Mutations in a nanobody designed against an HTH luxR-type domain-containing protein from Cytophagales

Target sequence: MEKSITNINHVLSPREHEVLRLISTGYKRDEIAHKMQISKLTYDGYRKNIRMKLGIKNQADWMKVLYQISIKS

Starting nanobody, the binder (both chains are numbered sequentially): QVQLQESGGGLEQAGDSLRLSCAASGLISSTLFAGWFRQAPGKEREFVAYINLLLDRTYYTNSVKGRFTISRDNAKNTVYLQMNSLKPEDTAVYYCARALNGRGATTPEGYAYWGQGTQVTVSS

Folding the sequences together gives this model.
């Protein structure tokens, strides 16, 4: 098991992990909110929590995380 | 349950260099951030540096920027603080710490696990 994937599994809640997975698959904000049966504002909250928990500061950080998730799925 | 042990502290002259080590054991895969803090006599524990173990991003308090470098050796589960151009005001007990996530990573309250500390003394 890669250390990076293990760290993500231990850091994010199940719902936060689902949000990250859907982003990595290519779904947009409205689509994710619909699929998870949550408001767009609730989705924004999950996205903010993911950034804070993983220490994401810019788009390059996002791309690193999303790439790692995509090659493991 | 994570256990942390610092080593490498000592007495140095101003301008010298020193490397601190922080060996980690236990459930270390549950911790995303590693940090160094320091506490001088009569002062509160203050942030020095952290490394984001997921993204390899580092961050430093202004007074050490350009002089200190935080790094890691994944094979040894060890995080380092390389301290160059030491100054008397760097004199403190240095603590390594691990955080579960990035919330409050520049504050002691954000860290769940702590080492016992190692003394660094810098004479003029």
């Amino acid at each position: 098991m890669e250390k990076s994937i293990t760290n993500i599994n231990h850091v994010l809640s199940p719902r936060e992990h689902e949000v990250l997975r859907l982003i990595s698959t290519g779904y947009k904000r409205d689509e994710i909110a619909h699929k998870m049966q949550i408001s767009k504002l609730t989705y924004d909250g999950y996205r903010k929590n993911i950034r804070m928990k993983l220490g994401i500061k810019n788009q390059a950080d996002w791309m690193k995380v999303l790439y790692q998730i995509s090659i493991k799925s | 349950q994570v256990q942390l042990q610092e080593s490498g502290g000592g007495l140095e002259q101003a301008g010298d260099s020193l490397r601190l080590s922080c060996a980690a054991s236990g459930l270390i895969s549950s911790t995303l951030f590693a940090g160094w803090f320091r506490q001088a006599p009569g002062k509160e524990r203050e942030f020095v540096a952290y490394i984001n173990l997921l993204l390899d991003r580092t961050y430093y308090t202004n007074s050490v920027k350009g002089r200190f470098t935080i790094s890691r050796d994944n094979a040894k589960n060890t995080v380092y603080l390389q301290m160059n151009s030491l100054k008397p005001e760097d004199t403190a007990v240095y603590y390594c710490a691990r955080a579960l996530n990035g919330r409050g990573a520049t504050t002691p309250e954000g860290y769940a696990y702590w080492g016992q500390g190692t003394q660094v003394t810098v004479s003029s």

All structures and binding changes described here are computed predictions, not laboratory measurements.

The first candidate combines Y50W and L55D in CDR2. Binder Tyr50 grazes target Lys57, while binder Leu55 rests against target Ile56, Asp61 and Lys64. The pair is computed to be unfavorable. The pose shifts, leaving Trp50 in faint contact with target Gly55, and Asp55 with target Lys64, Val65 and Gln68. Lost hydrophobic packing may contribute, although neither mutation is tested alone.

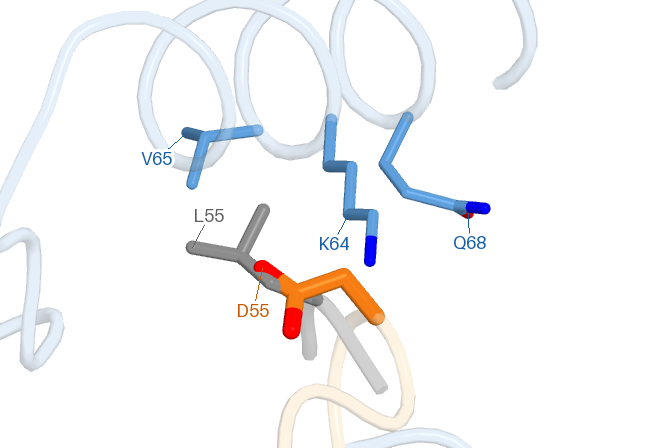
L55D near target Lys64, Val65 and Gln68, with the old binder laid onto the new pose (old side chain gray, new orange, target blue). These views use one predicted model apiece and draw its polar contacts as dashes; the text goes by what most predictions agree on, which may be fewer bonds.

N52V replaces a CDR2 asparagine that hydrogen-bonds to the backbone of target Leu54. Relative to the starting design, it is computed to be unfavorable. Val52 touches target Gly55 but cannot supply that hydrogen bond, a likely cost, and binder Leu54 loses contact with target Leu54.

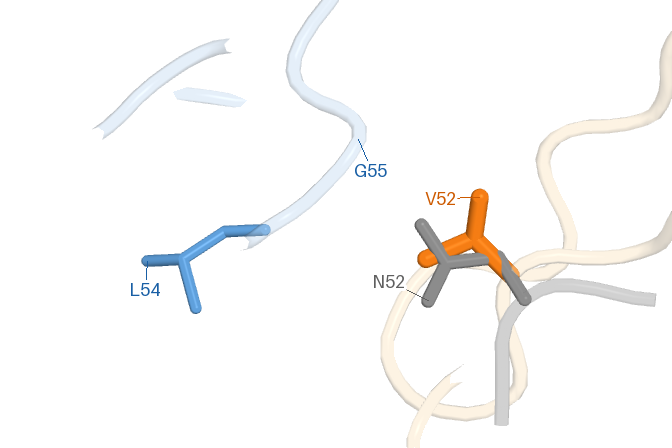
N52V with target Leu54 and Gly55.

Next, L55I is paired with R57F. Binder Leu55 contacts target Ile56, Asp61 and Lys64, and binder Arg57 lies against target Lys57 and forms a salt bridge with Asp61. The computed effect is strongly unfavorable. The complex cannot be modelled reliably, so no contacts explain the result.

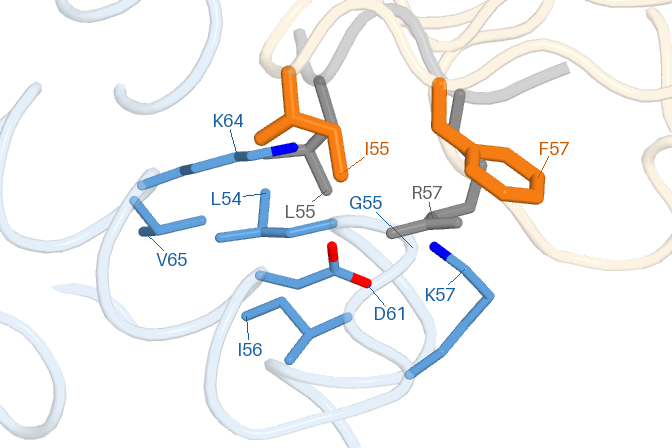
L55I and R57F with target Leu54 through Lys57, Asp61, Lys64 and Val65.

Another candidate joins L55I, at that same leucine, to R103K in CDR3, where the arginine hydrogen-bonds to target Asn49. This combination is computed to be favorable and becomes the best design so far. Ile55 meets target Asp61, Lys64 and Val65, and Lys103 leans on target Met52. CDR1 gains contacts with target Ile5, Thr6 and Asn7, including backbone hydrogen bonds. Better overall seating may explain the gain, which cannot be assigned to either mutation.

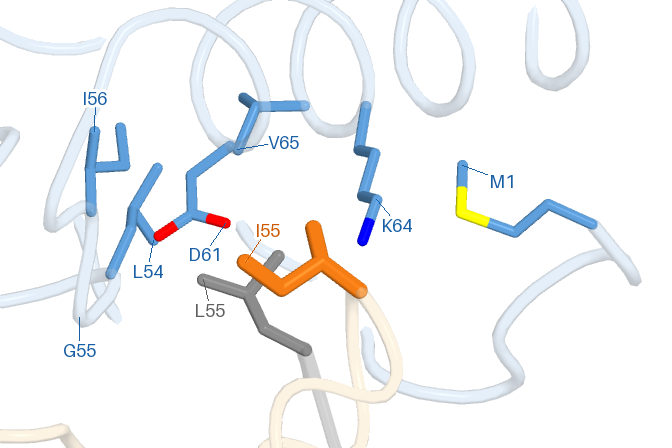
L55I with target residues including Asp61, Lys64 and Val65.

On this new background, R57K changes the binder arginine that touches target Lys57 and Asp61 and pairs with the latter's charge. The exchange is computed to be unfavorable. Lysine keeps the salt bridge, but the recently gained CDR1 contacts disappear, suggesting that the cost lies in how the whole binder sits.

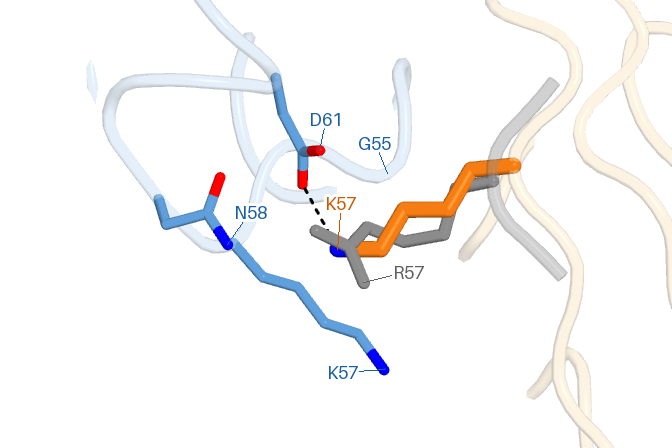
R57K with target Gly55, Lys57, Asn58 and Asp61.

R57I places a branched hydrocarbon at the same salt-bridging position. It is computed to be unfavorable against the best design so far. Ile57 contacts target Lys64 instead, and binder Leu54 parts from target Leu54. A hydrophobic group may fit poorly among these charged residues.

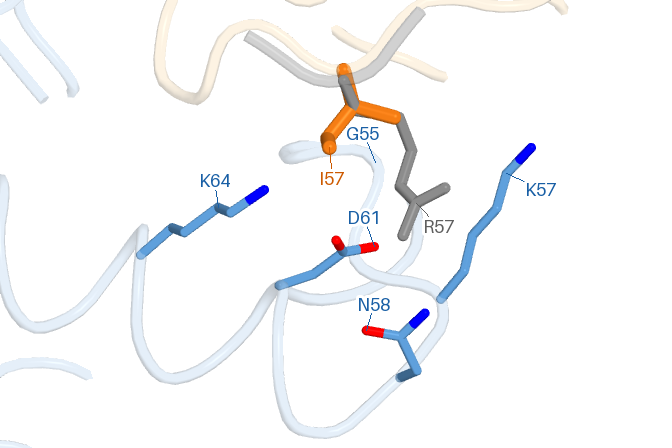
R57I with target Gly55, Lys57, Asn58, Asp61 and Lys64.

L32V in CDR1 comes with N101T in CDR3. Binder Leu32 touches target Thr6, Val11 and Leu54, and binder Asn101 touches target Lys53. Together they are computed to be favorable, and both are carried forward. Val32 retains the Val11 and Leu54 contacts, and Thr101 stays against Lys53. Binder Ser29 gains a hydrogen bond to target His10 as Ser30 loosens from it, and framework Asn74 reaches target Ile5. The compact, beta-branched residues may let the loops settle better, though their separate effects are unknown.

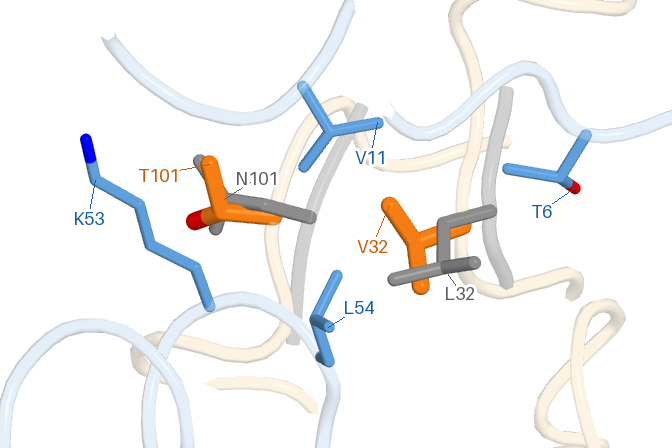
L32V and N101T with target Thr6, Val11, Lys53 and Leu54.

R57G removes the binder side chain that contacts target Lys57 and Asp61. The mutation is computed to be roughly neutral and is not retained. Gly57 has no stable contact and binder Val32 loses its packing, but binder Tyr50 and Asn74 gain hydrogen bonds to target Lys57 and Glu2, respectively. These may compensate, and the salt bridge appears dispensable.

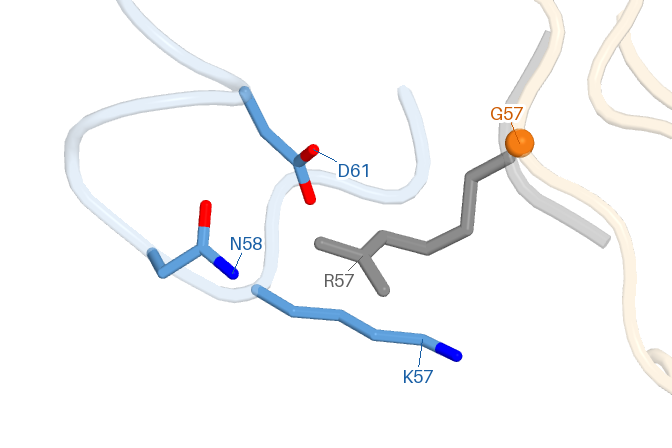
R57G with target Lys57, Asn58 and Asp61.

T101V swaps a hydroxyl for a methyl group on the CDR3 residue beside target Lys53. Compared with the best design so far, this is computed to be unfavorable. Val101 still touches Lys53, so the contacts offer little explanation, although a polar group may better suit the lysine's surroundings.

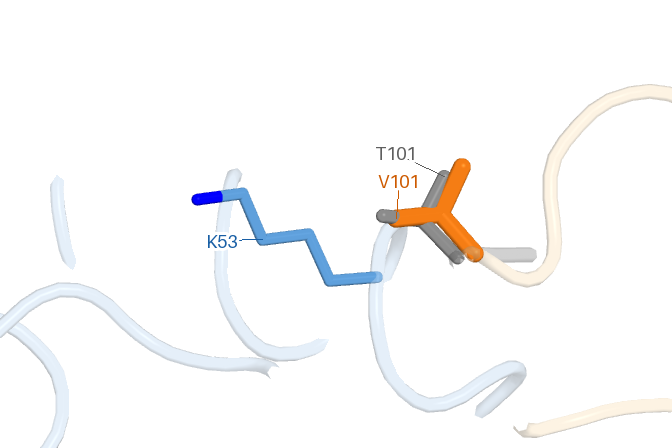
T101V with target Lys53.

L54V and R57W are introduced together. Binder Leu54 nestles among target Ile8, Leu54, Val65 and Gln68, while binder Arg57 contacts target Lys57 and Asp61. The result is computed to be strongly unfavorable. Val54 touches target Thr6 instead, and Trp57 only skims target Lys57, Asp61 and Lys64. Withdrawal from the largely hydrophobic patch is a plausible cause, but the bulky tryptophan may also contribute.

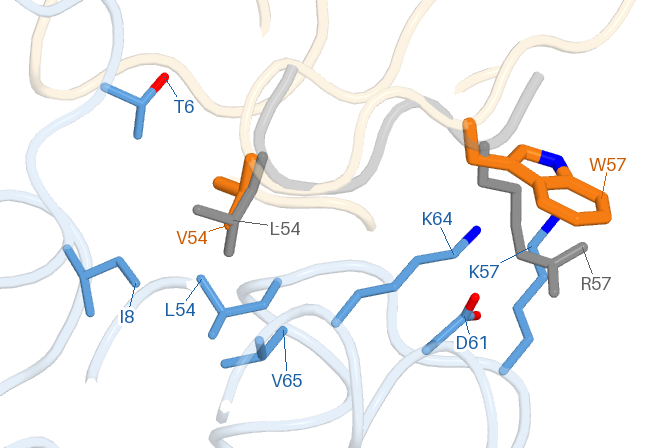
L54V and R57W with target Thr6, Ile8, Leu54, Lys57, Asp61, Lys64 and Val65.

In CDR1, S30F replaces a serine lightly touching target His10 and Val11, and F33Y a phenylalanine resting on target Gly55. The two are computed to be strongly unfavorable. Phe30 lies against His10, but binder Ser29 loses its hydrogen bond there and Tyr33 makes only slight contact with the target. Binder Ile28 and Leu53 also release target Ile5 and Ser4, suggesting that added bulk displaces the loops.

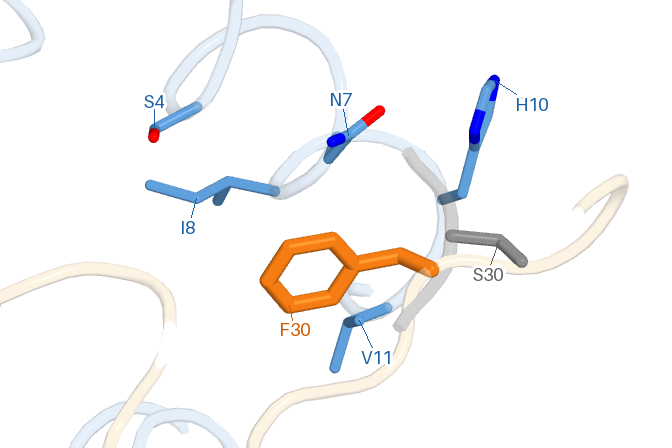
S30F with target Ser4, Asn7, Ile8, His10 and Val11.

Another candidate carries S29Y and L54V. Binder Ser29 hydrogen-bonds to target His10 and the Asn7 backbone, and binder Leu54 occupies the patch around target Ile8 and Val65. A strongly unfavorable change is computed. Tyr29 spreads across target Lys3, Thr6, Asn7 and His10 without the bond to histidine. Val54 gains backbone hydrogen bonds but, of its former packing partners, keeps only Ile8. Both candidates containing L54V fare badly, hinting that valine is too short, although it is never isolated.

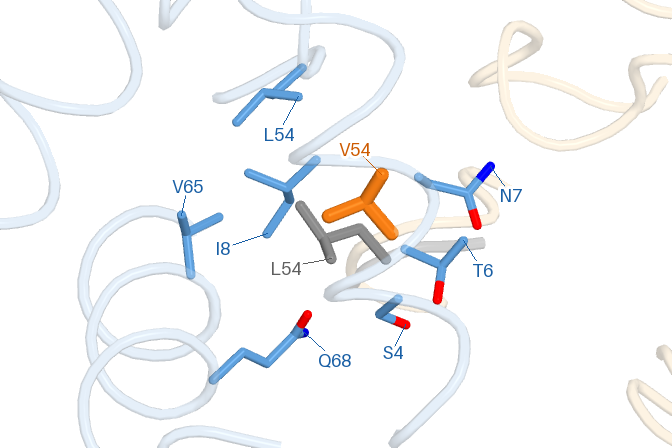
L54V with target Ser4, Thr6, Asn7, Ile8, Leu54, Val65 and Gln68.

R57Q and K103D alter the binder arginine paired with target Asp61 and the binder lysine lying on target Met52. This candidate is computed to be strongly unfavorable. Gln57 hydrogen-bonds to target Asp61 and the Gly55 backbone, whereas Asp103 scarcely reaches Met52. Since position 57 tolerates glycine, the shorter, oppositely charged residue at 103 is a reasonable but unconfirmed suspect.

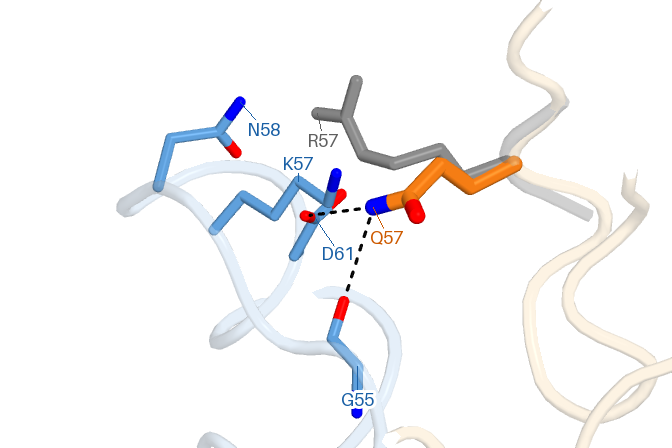
R57Q with target Gly55, Lys57, Asn58 and Asp61.

N52R puts a long, positive side chain in place of the binder asparagine bonded to the target Leu54 backbone. Its computed effect is strongly unfavorable. No dependable binding arrangement emerges, so crowding by the arginine remains a conjecture.

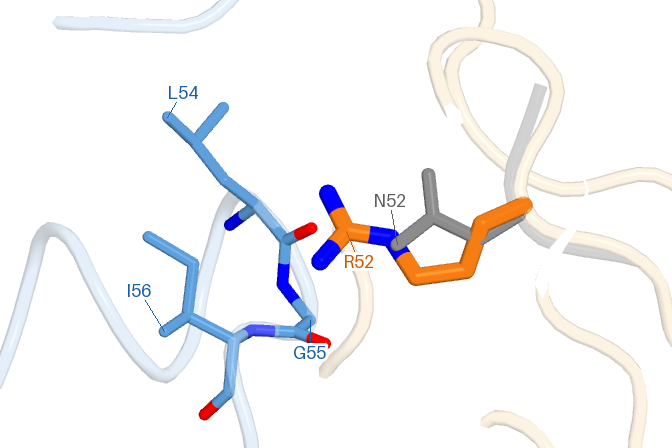
N52R with target Leu54, Gly55 and Ile56, the variant laid onto the earlier design's pose.

G102E adds a side chain to the CDR3 glycine whose backbone hydrogen-bonds to that of target Lys53. The addition is computed to be unfavorable. Glu102 forms a salt bridge with target Lys57, but the backbone bond is lost, as is packing by binder Val32, Thr101 and Lys103. Glycine probably permits a close approach worth more than the charge pair.

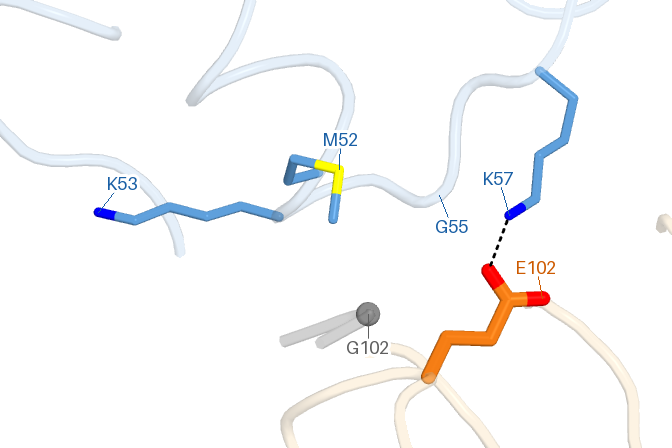
G102E with target Met52, Lys53, Gly55 and Lys57.

A105V enlarges a CDR3 residue with no persistent target contact. It is computed to be favorable and joins the best design so far. Val105 also stays clear of the target, yet binder Gly102 gains a backbone hydrogen bond with target Met52, and binder Asn74 bonds to target Glu2. The effect is presumably indirect, perhaps through loop shape.

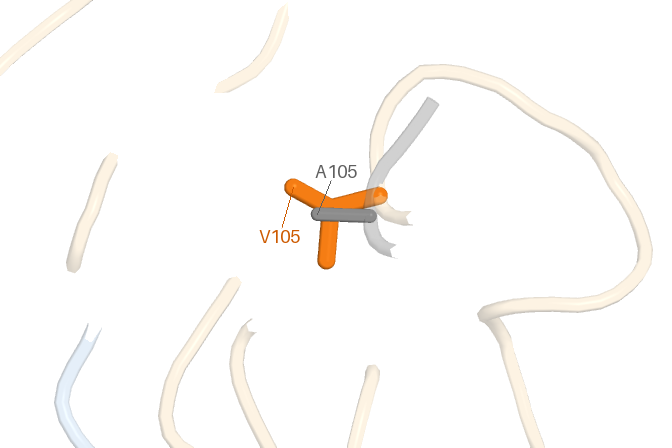
A105V, with no target residue close enough to be drawn.

N52D replaces the amide that bonds to the target Leu54 backbone with a similarly sized carboxylate. This is computed to be strongly unfavorable. The binder adopts a different pose, with Asp52 paired to target Lys53 but near the like charge of Glu16. Valine, arginine and aspartate all fare worse here, suggesting a need for a small, neutral hydrogen-bond donor.

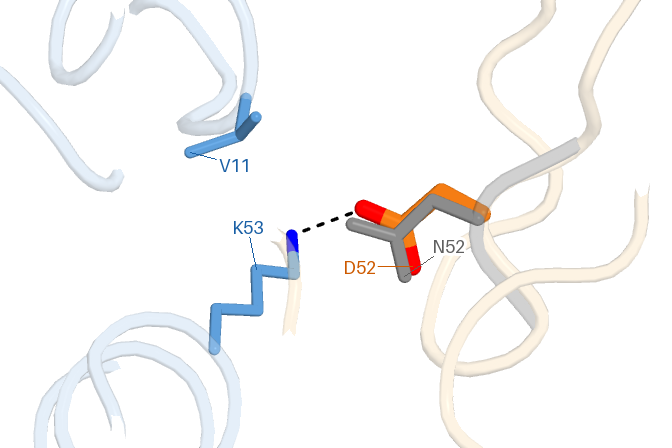
N52D with target Val11 and Lys53, the old binder laid onto the new pose.

The best design overall carries L32V, L55I, N101T, R103K and A105V. It is computed to be strongly favorable relative to the start, with a confidently predicted interface.

Final sequence: QVQLQESGGGLEQAGDSLRLSCAASGLISSTVFAGWFRQAPGKEREFVAYINLLIDRTYYTNSVKGRFTISRDNAKNTVYLQMNSLKPEDTAVYYCARALTGKGVTTPEGYAYWGQGTQVTVSS

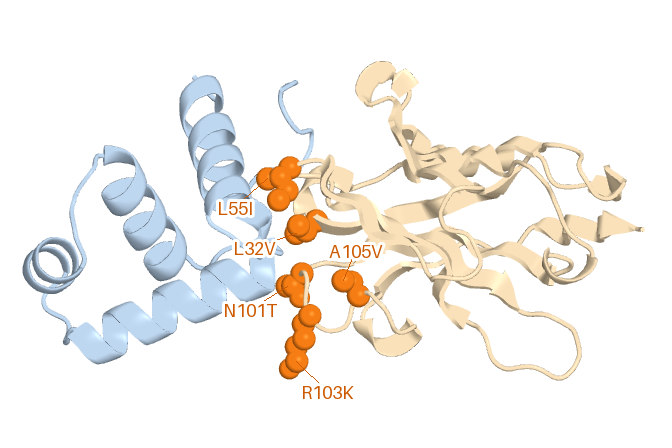
The final complex, with the target pale blue, the binder pale orange and mutated side chains as orange spheres.

For this target, the predictions favor a binder that combines aliphatic packing with hydrogen bonds to exposed backbone. Binder Val32, Leu54 and Ile55 cover the surface formed by target Ile8, Val11, Leu54 and Val65, while binder Asn52 secures the target Leu54 backbone. Binder Ile28, Ser29, Thr31, Leu53 and Asn74 hold the target's N-terminal stretch from Glu2 to His10. In CDR3, the preferred arrangement against target Met52 and Lys53 is a small polar residue at 101, glycine at 102 and a long side chain such as lysine at 103, with valine nearby at 105. Position 57 does best with arginine or glycine. The predictions argue against replacing Asn52 or Gly102 and against lysine or hydrophobic residues at 57. More tentatively, because these mutations come in pairs, they also disfavor shortening Leu54, aromatic bulk at 29 or 30, and aspartate at 55 or 103.